User: The target is a bacterial nuclear transport factor 2 family protein.

Target sequence: MASAVDLWHQCVENASLNPEMMTEDVVFHSPYVYTPIKGKINVSRYLEAAGMVFLNSNFRYIEEIIGDKQACLVFEVTINDLYVNGVDYLIWNDQQKLTEIRVFIRPFEALNEIKKFMVKYL

Starting nanobody, numbered sequentially along the chain: EVQLVESGGGLVQPGGSLRLSCAASGFTVRPYAMAWYRQAPGKGRELVAGILRSGTTFYADSVKGRFTISRDNAKNTLYLQMNSLRPEDTAVYYCAAWTPSGSDDNDLPGYWGQGTLVTVSS

Backbone model:
Amino acid sequence: MASAVDLWHQCVENASLNPEMMTEDVVFHSPYVYTPIKGKINVSRYLEAAGMVFLNSNFRYIEEIIGDKQACLVFEVTINDLYVNGVDYLIWNDQQKLTEIRVFIRPFEALNEIKKFMVKYL
Amino acid sequence: EVQLVESGGGLVQPGGSLRLSCAASGFTVRPYAMAWYRQAPGKGRELVAGILRSGTTFYADSVKGRFTISRDNAKNTLYLQMNSLRPEDTAVYYCAAWTPSGSDDNDLPGYWGQGTLVTVSS
């Protein structure tokens, strides 16, 4: 049985979302909007947009801390010469389905520009 | 400003079919993530089917296998093909689209049409 982290890596590597890896009531906390995004379709919309923003970049995970039902996946990417460093914080249930996703990004100028790029694909 | 206009509703016998159309106007880029919702008398609006920018589709369990959402980007039109209709499908059907900002309600789309009535009765 593939773990939630393995499925997440497959989606990132293939730039292709599999909504069945999430619960119906999954919650996503974006790095630039206070209000959480709820529900599989709405979260899928945001994750697909994120994939479009990173599609033509050198995205890589540089450090991974994996627990029993949660993981922090630290990434780096350069987008239009803009350095982006962030964390995908994933939480899953006993069926290996994601229930919560949080993303943190630095530096501020990267965060600000990514928000603008996301609007194009949402 | 984005405007959504539904058509194709009407009276149909159980087991029959209808195709709803939603003409979208007021945008200059590719269509947003879009959906069909419905509201039966005395009930709240419920998601029927959704489609993301990528073409990924979602369906309520009650309509899976009977309804098909599709989109013609060249015509800026969203469709809902409804087959094997049942009396419980009787409702006002709404075309809806999420805003690109990500600052929506997070539970519901920000743009809505006026609705089109579907009545399934002998």

Advisor: Every structure and binding effect here is inferred by computation rather than observed.

User: The first step is Pro100→Phe in the binder's CDR3, where proline only grazes target Val119 and Leu122. Does it make a better binder?

Advisor: No, it's predicted to be about the same, so proline stays. The pose shifts and phenylalanine meets target Ile41, Asn42 and Arg45, but binder Ala33 and Leu52 lose contacts, perhaps cancelling the benefit.

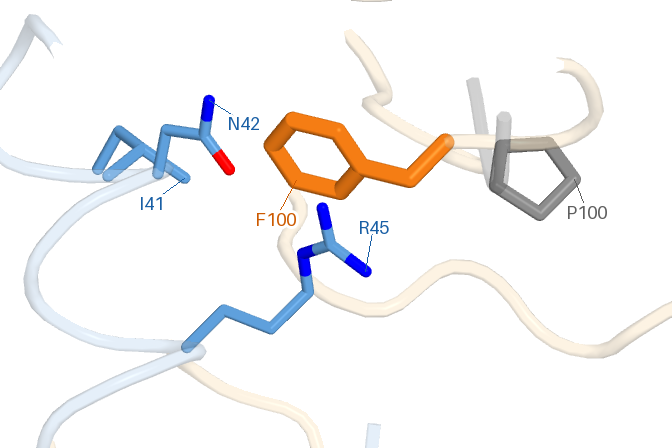
Pro100→Phe near target Ile41, Asn42 and Arg45, with the old binder overlaid on the new pose, the old side chain gray, the new orange and target residues blue. Throughout, dashed lines are the polar contacts of just the one model drawn; a bond that most other predictions lack is treated as absent in the text.

User: Leu52 in CDR2 rests against target Ser44, Arg45 and Glu48. Quick check on Leu52→Thr: gain, loss, or wash?

Advisor: A large predicted loss, with no reliable pose. Threonine is probably too short and polar to cover this stretch of helix.

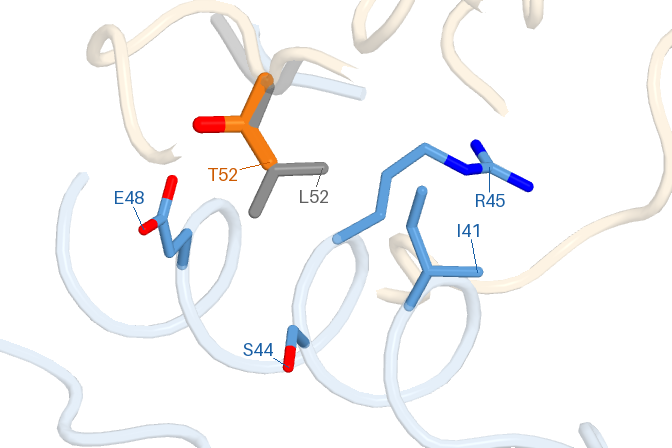
Leu52→Thr, overlaid on the earlier pose, near target Ser44, Arg45 and Glu48.

User: Asp107 in CDR3 just brushes target Lys38 and Asn42. Give me a call on Asp107→Asn: keep, cut, or indifferent?

Advisor: Keep; predicted binding improves, making this the best design so far. Asn107 hydrogen-bonds to the target backbone at Pro36 and Lys38 and lies against Ile37. Its own backbone bonds to target Asn42, while binder Asn106 loses that bond. The likely advantage is that an amide can donate hydrogen bonds to backbone carbonyls, which a carboxylate cannot.

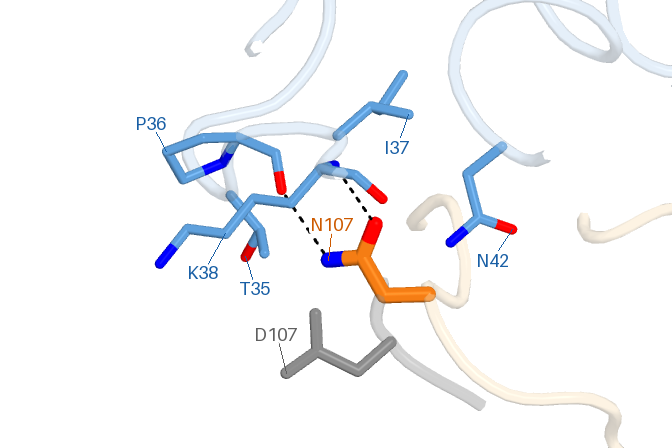
Asp107→Asn near target Pro36, Ile37, Lys38 and Asn42.

User: With Asn107 now bonded to that target loop, is Asn107→Phe a good idea or a bad one?

Advisor: Bad idea; computed binding drops sharply. The pose shifts, and phenylalanine only skims target Asn42. Its ring cannot make the amide's bonds and may be too bulky.

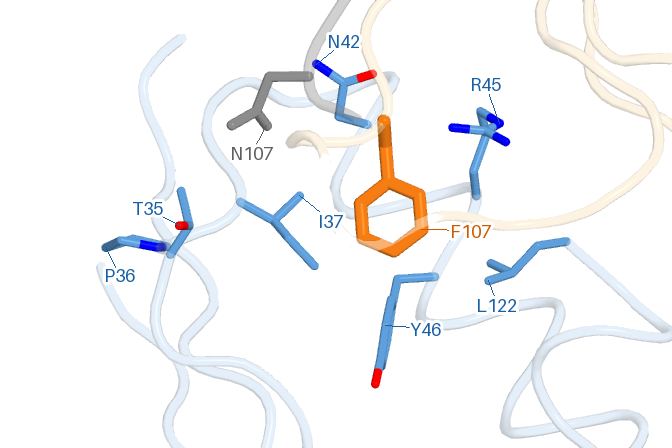
Asn107→Phe near target Pro36, Ile37 and Asn42.

User: In CDR2, Arg53 leans on target Tyr121 and bonds to its backbone, while Phe58 covers target Pro19, Lys40, Ile41 and Ser44. Would Arg53→Met with Phe58→Leu make the binder better?

Advisor: Probably, yes; the predictions favor the pair, and both carry forward. Met53 lies against target Glu48, Met52 and Tyr121, its backbone bonding to Glu48, while Leu58 retains target Pro19 and Ile41. Flexible, nonpolar methionine may suit its methionine and tyrosine neighbors, but neither change can be credited alone.

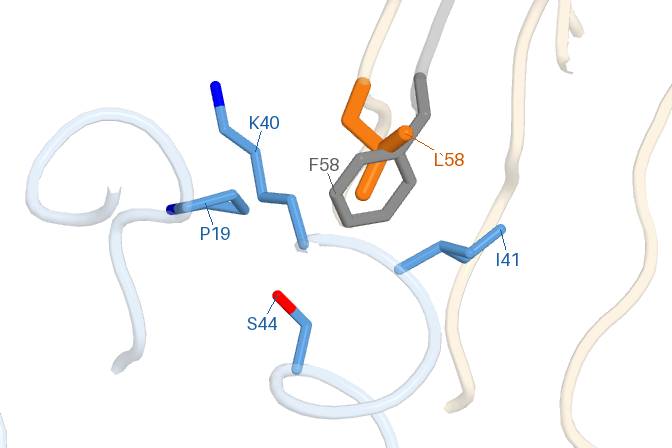
Phe58→Leu near target Pro19, Lys40, Ile41 and Ser44.

User: Binder Leu58 touches target Pro19 and Ile41, and binder Asn107 holds the target loop. Do Leu58→Ile and Asn107→Asp make a better binder?

Advisor: No, a worse one, by prediction. Isoleucine adds target Lys40, but aspartate loses the bonds to target Pro36 and Lys38, and binder Met53 loses some packing. Undoing the earlier gain at 107 is the likely cause.

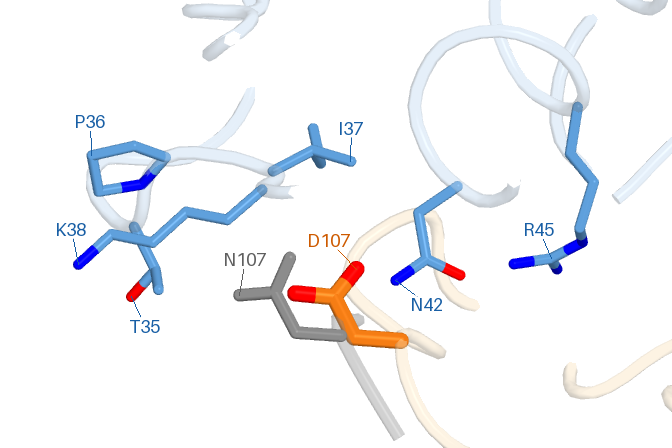
Asn107→Asp near target Pro36, Ile37, Lys38 and Asn42.

User: Binder Leu52 now sits against target Ser44 and Glu48. Leu52→Ile: gain, loss, or wash?

Advisor: A predicted loss. Isoleucine touches the same residues, so the contacts don't explain it; branching nearer the backbone may fit less well.

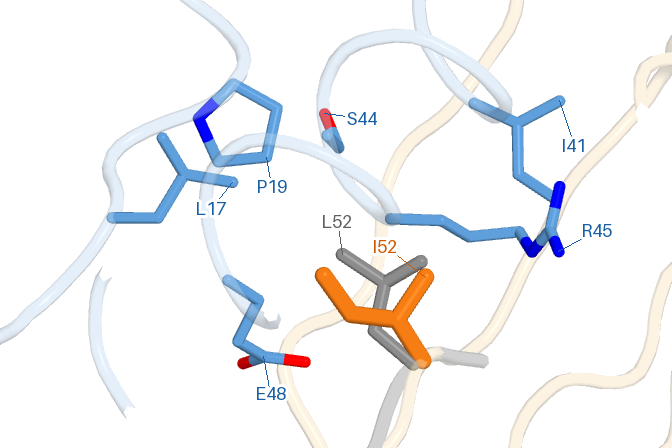
Leu52→Ile near target Ser44, Arg45 and Glu48.

User: Take binder Leu58, on target Pro19 and Ile41, and binder Asn107, bonded to target Pro36 and Lys38. Leu58→Trp with Asn107→Tyr: keep, cut, or indifferent?

Advisor: Cut; modelled binding worsens greatly, and no dependable pose emerges. An aromatic ring at 107 probably hurts as it does with phenylalanine, though tryptophan may contribute.

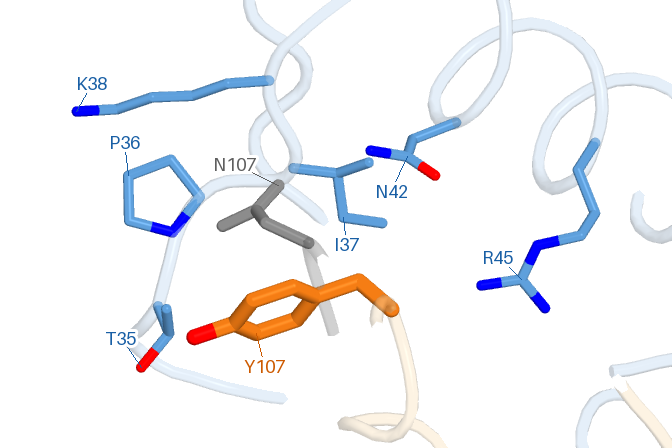
Asn107→Tyr near target Pro36, Ile37, Lys38 and Asn42.

User: Ser54 in CDR2 bonds to target Glu48 through both side chain and backbone. Asn106 in CDR3 touches and bonds to target Tyr46. Ser54→Gly with Asn106→Gln: good idea or bad?

Advisor: Bad idea; expected binding drops. Glutamine keeps target Tyr46 and adds a bond from its backbone to target Arg45, but glycine retains only the backbone bond. Losing serine's hydroxyl plausibly outweighs the addition.

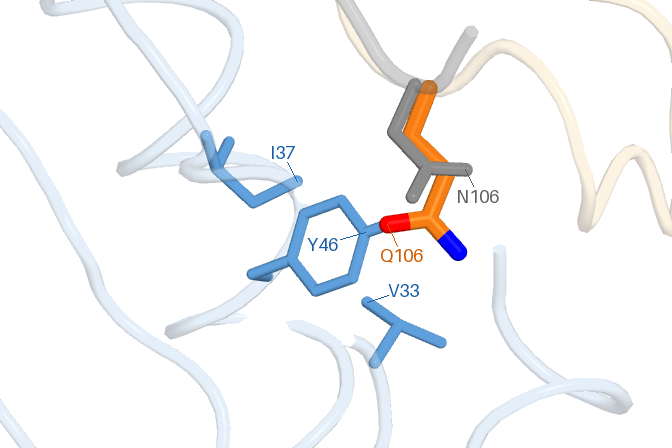
Asn106→Gln near target Val33, Ile37 and Tyr46.

User: Tyr32 in CDR1 bonds to the target backbone at Lys120 and touches Tyr121 and Leu122. Binder Leu52 meets target Ser44 and Glu48. Would Tyr32→Val with Leu52→Ala help?

Advisor: Probably not; the prediction looks far worse, with no trustworthy pose. Both side chains shrink and presumably lose packing, consistent with the other replacements of Leu52.

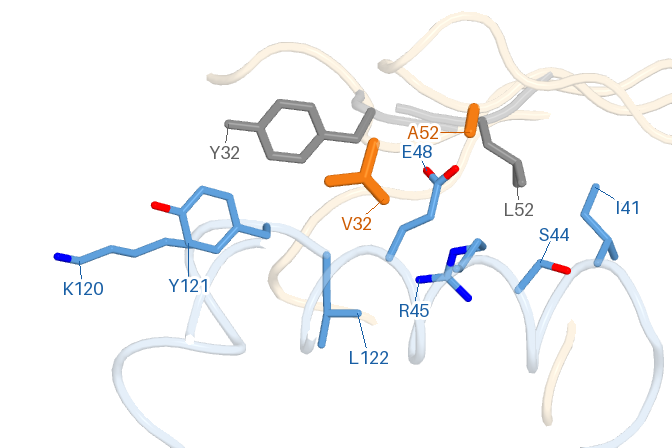
Tyr32→Val and Leu52→Ala, overlaid on the earlier pose, near target Ser44, Glu48, Tyr121 and Leu122.

User: Ala33 in CDR1 touches target Arg45, while Thr99 in CDR3 has no consistent partner. Do Ala33→Arg and Thr99→Glu make a better binder?

Advisor: No, a far worse one is predicted. Without a reliable pose the cause is uncertain, but arginine could crowd and repel target Arg45.

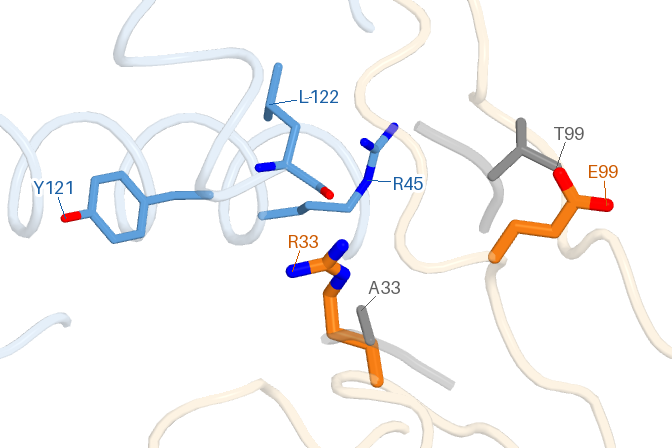
Ala33→Arg and Thr99→Glu near target Arg45, Tyr121 and Leu122.

User: Back to binder Tyr32, which contacts target Lys120, Tyr121 and Leu122. Tyr32→Gln: gain, loss, or wash?

Advisor: A predicted wash, so tyrosine stays. Glutamine still rests on target Tyr121 and Leu122 without bonding to Lys120, suggesting that both the ring and that bond are dispensable.

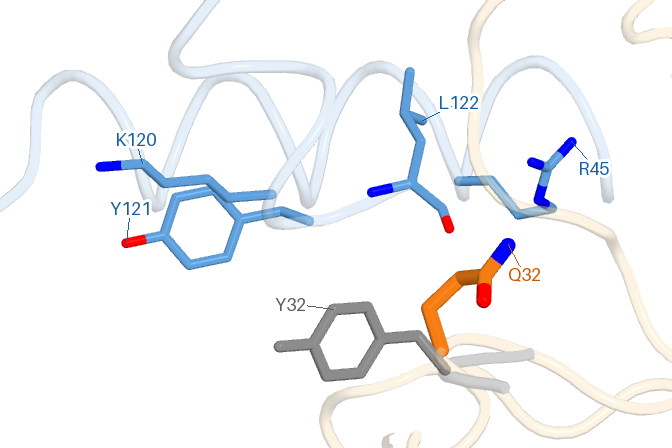
Tyr32→Gln near target Lys120, Tyr121 and Leu122.

User: In CDR2, Met53 lies against target Glu48, Met52 and Tyr121, and Tyr59 grazes target Glu24. Your call on Met53→His with Tyr59→Arg: keep, cut, or indifferent?

Advisor: Cut; computed binding worsens. Histidine keeps only its backbone bond to target Glu48, while binder position 59 stays peripheral. Losing methionine's packing is the likelier cause.

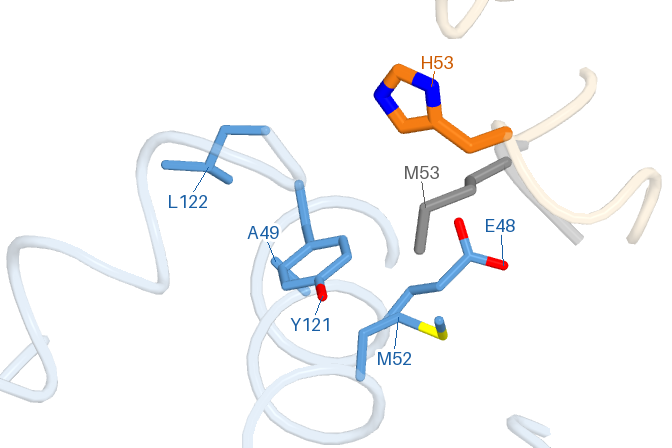
Met53→His near target Glu48, Met52 and Tyr121.

User: In CDR3, Ser101 brushes target Tyr46 and Leu122, and Asn106 bonds to that tyrosine. Ser101→Arg with Asn106→Leu: good idea or bad?

Advisor: Neither, really. Predicted binding holds steady, so the pair isn't kept. Arginine finds no lasting partner, while leucine meets target Ile37, Tyr46 and Leu122. That nonpolar contact may offset the lost hydrogen bond and the contacts that binder Tyr32 gives up.

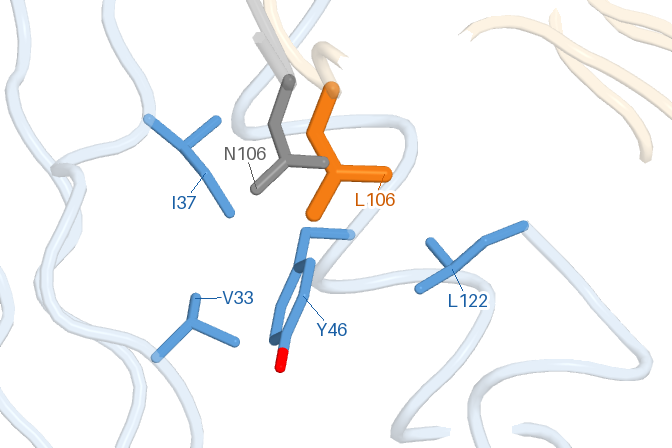
Asn106→Leu near target Ile37, Tyr46 and Leu122.

User: Ala35 in CDR1 scarcely reaches target Ile41, and binder Ser54 bonds to target Glu48. Would Ala35→Asp with Ser54→Asn improve things?

Advisor: Probably not; modelled binding looks far worse. Aspartate forms a salt bridge with target Arg45 and asparagine keeps the bonds to target Glu48, but binder Tyr32 and Met53 lose contacts. Burying a charge at 35 may cost more than the bridge repays.

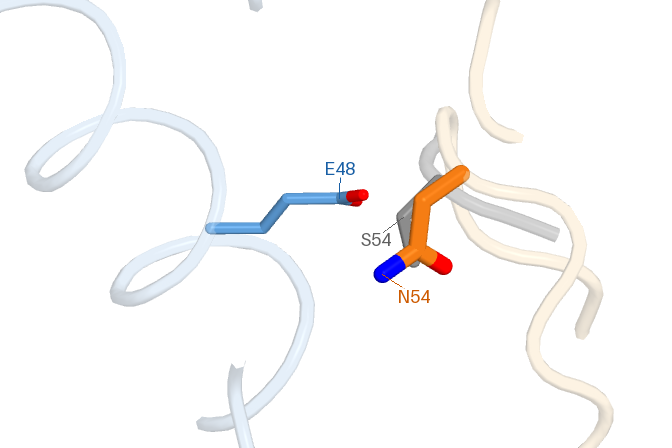
Ser54→Asn beside target Glu48.

User: In CDR2, Ser54 holds target Glu48 and Thr56 touches target Pro19. Does Ser54→Asn with Thr56→Ser make a better binder?

Advisor: No, the prediction is a worse one. Both partners are retained, so the contacts offer no clear reason. The milder loss hints that Asp35 does much of the previous step's damage.

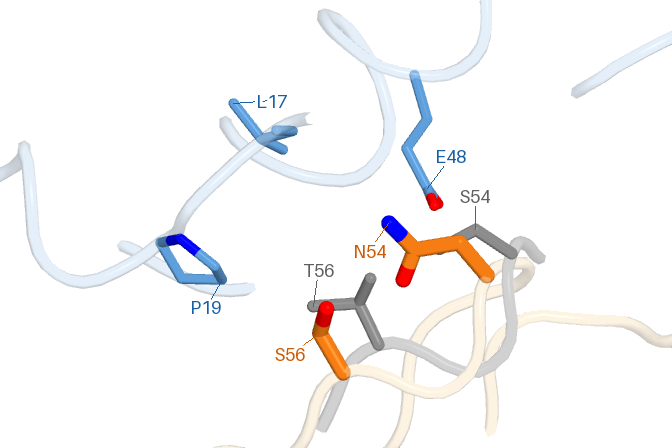
Ser54→Asn and Thr56→Ser near target Leu17, Pro19 and Glu48.

User: In CDR3, Trp98 lies on target Ile41 and Arg45 and bonds to Asn42, while binder Asn106 bonds to target Tyr46. Trp98→Tyr with Asn106→Pro: gain, loss, or wash?

Advisor: A predicted gain, and both are kept. Tyrosine retains target Ile41 and Arg45, proline settles against target Thr35 and Ile37, and binder Pro100 now meets target Leu122. Both old hydrogen bonds vanish, so a snugger fit or stiffer loop may be responsible, though the two effects can't be separated.

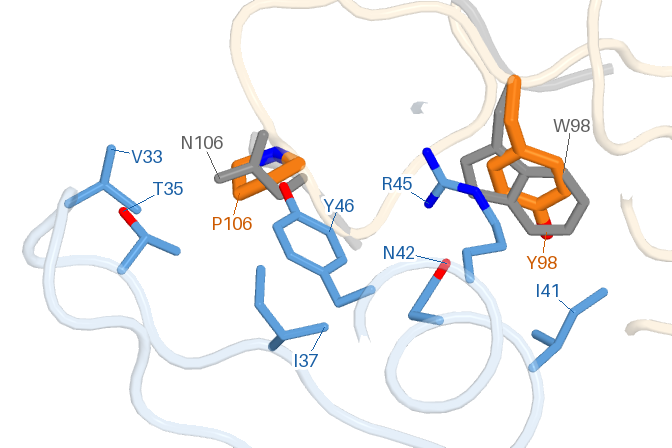
Trp98→Tyr and Asn106→Pro near target Thr35, Ile37, Ile41 and Arg45.

User: Which design is best overall?

Advisor: The one combining Arg53→Met, Phe58→Leu, Trp98→Tyr, Asn106→Pro and Asp107→Asn. It is predicted to bind far better than the start, with a confidently modelled interface.

Final sequence: EVQLVESGGGLVQPGGSLRLSCAASGFTVRPYAMAWYRQAPGKGRELVAGILMSGTTLYADSVKGRFTISRDNAKNTLYLQMNSLRPEDTAVYYCAAYTPSGSDDPNLPGYWGQGTLVTVSS

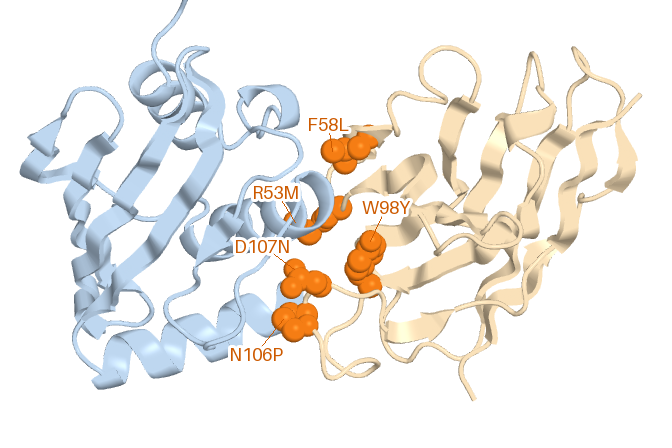
The final complex, with the target pale blue, the binder pale orange and side chains that differ from the start as orange spheres.

User: What does this target want from a binder?

Advisor: In CDR3, the predictions favor asparagine at 107, bonding to the target's exposed loop backbone at Pro36 and Lys38. They also favor, as a pair, proline at 106 against that loop and tyrosine at 98 over target Ile41 and Arg45.

In CDR2, they favor leucine at 52 against target Ser44 and Glu48. Paired changes point, less certainly, to methionine at 53 reaching target Met52 and Tyr121, serine's small hydroxyl at 54 for target Glu48, and leucine at 58 on target Pro19 and Ile41.

They disfavor aspartate or aromatic rings at binder position 107, shorter or beta-branched side chains at 52, and probably charged replacements for the binder's Ala33 and Ala35.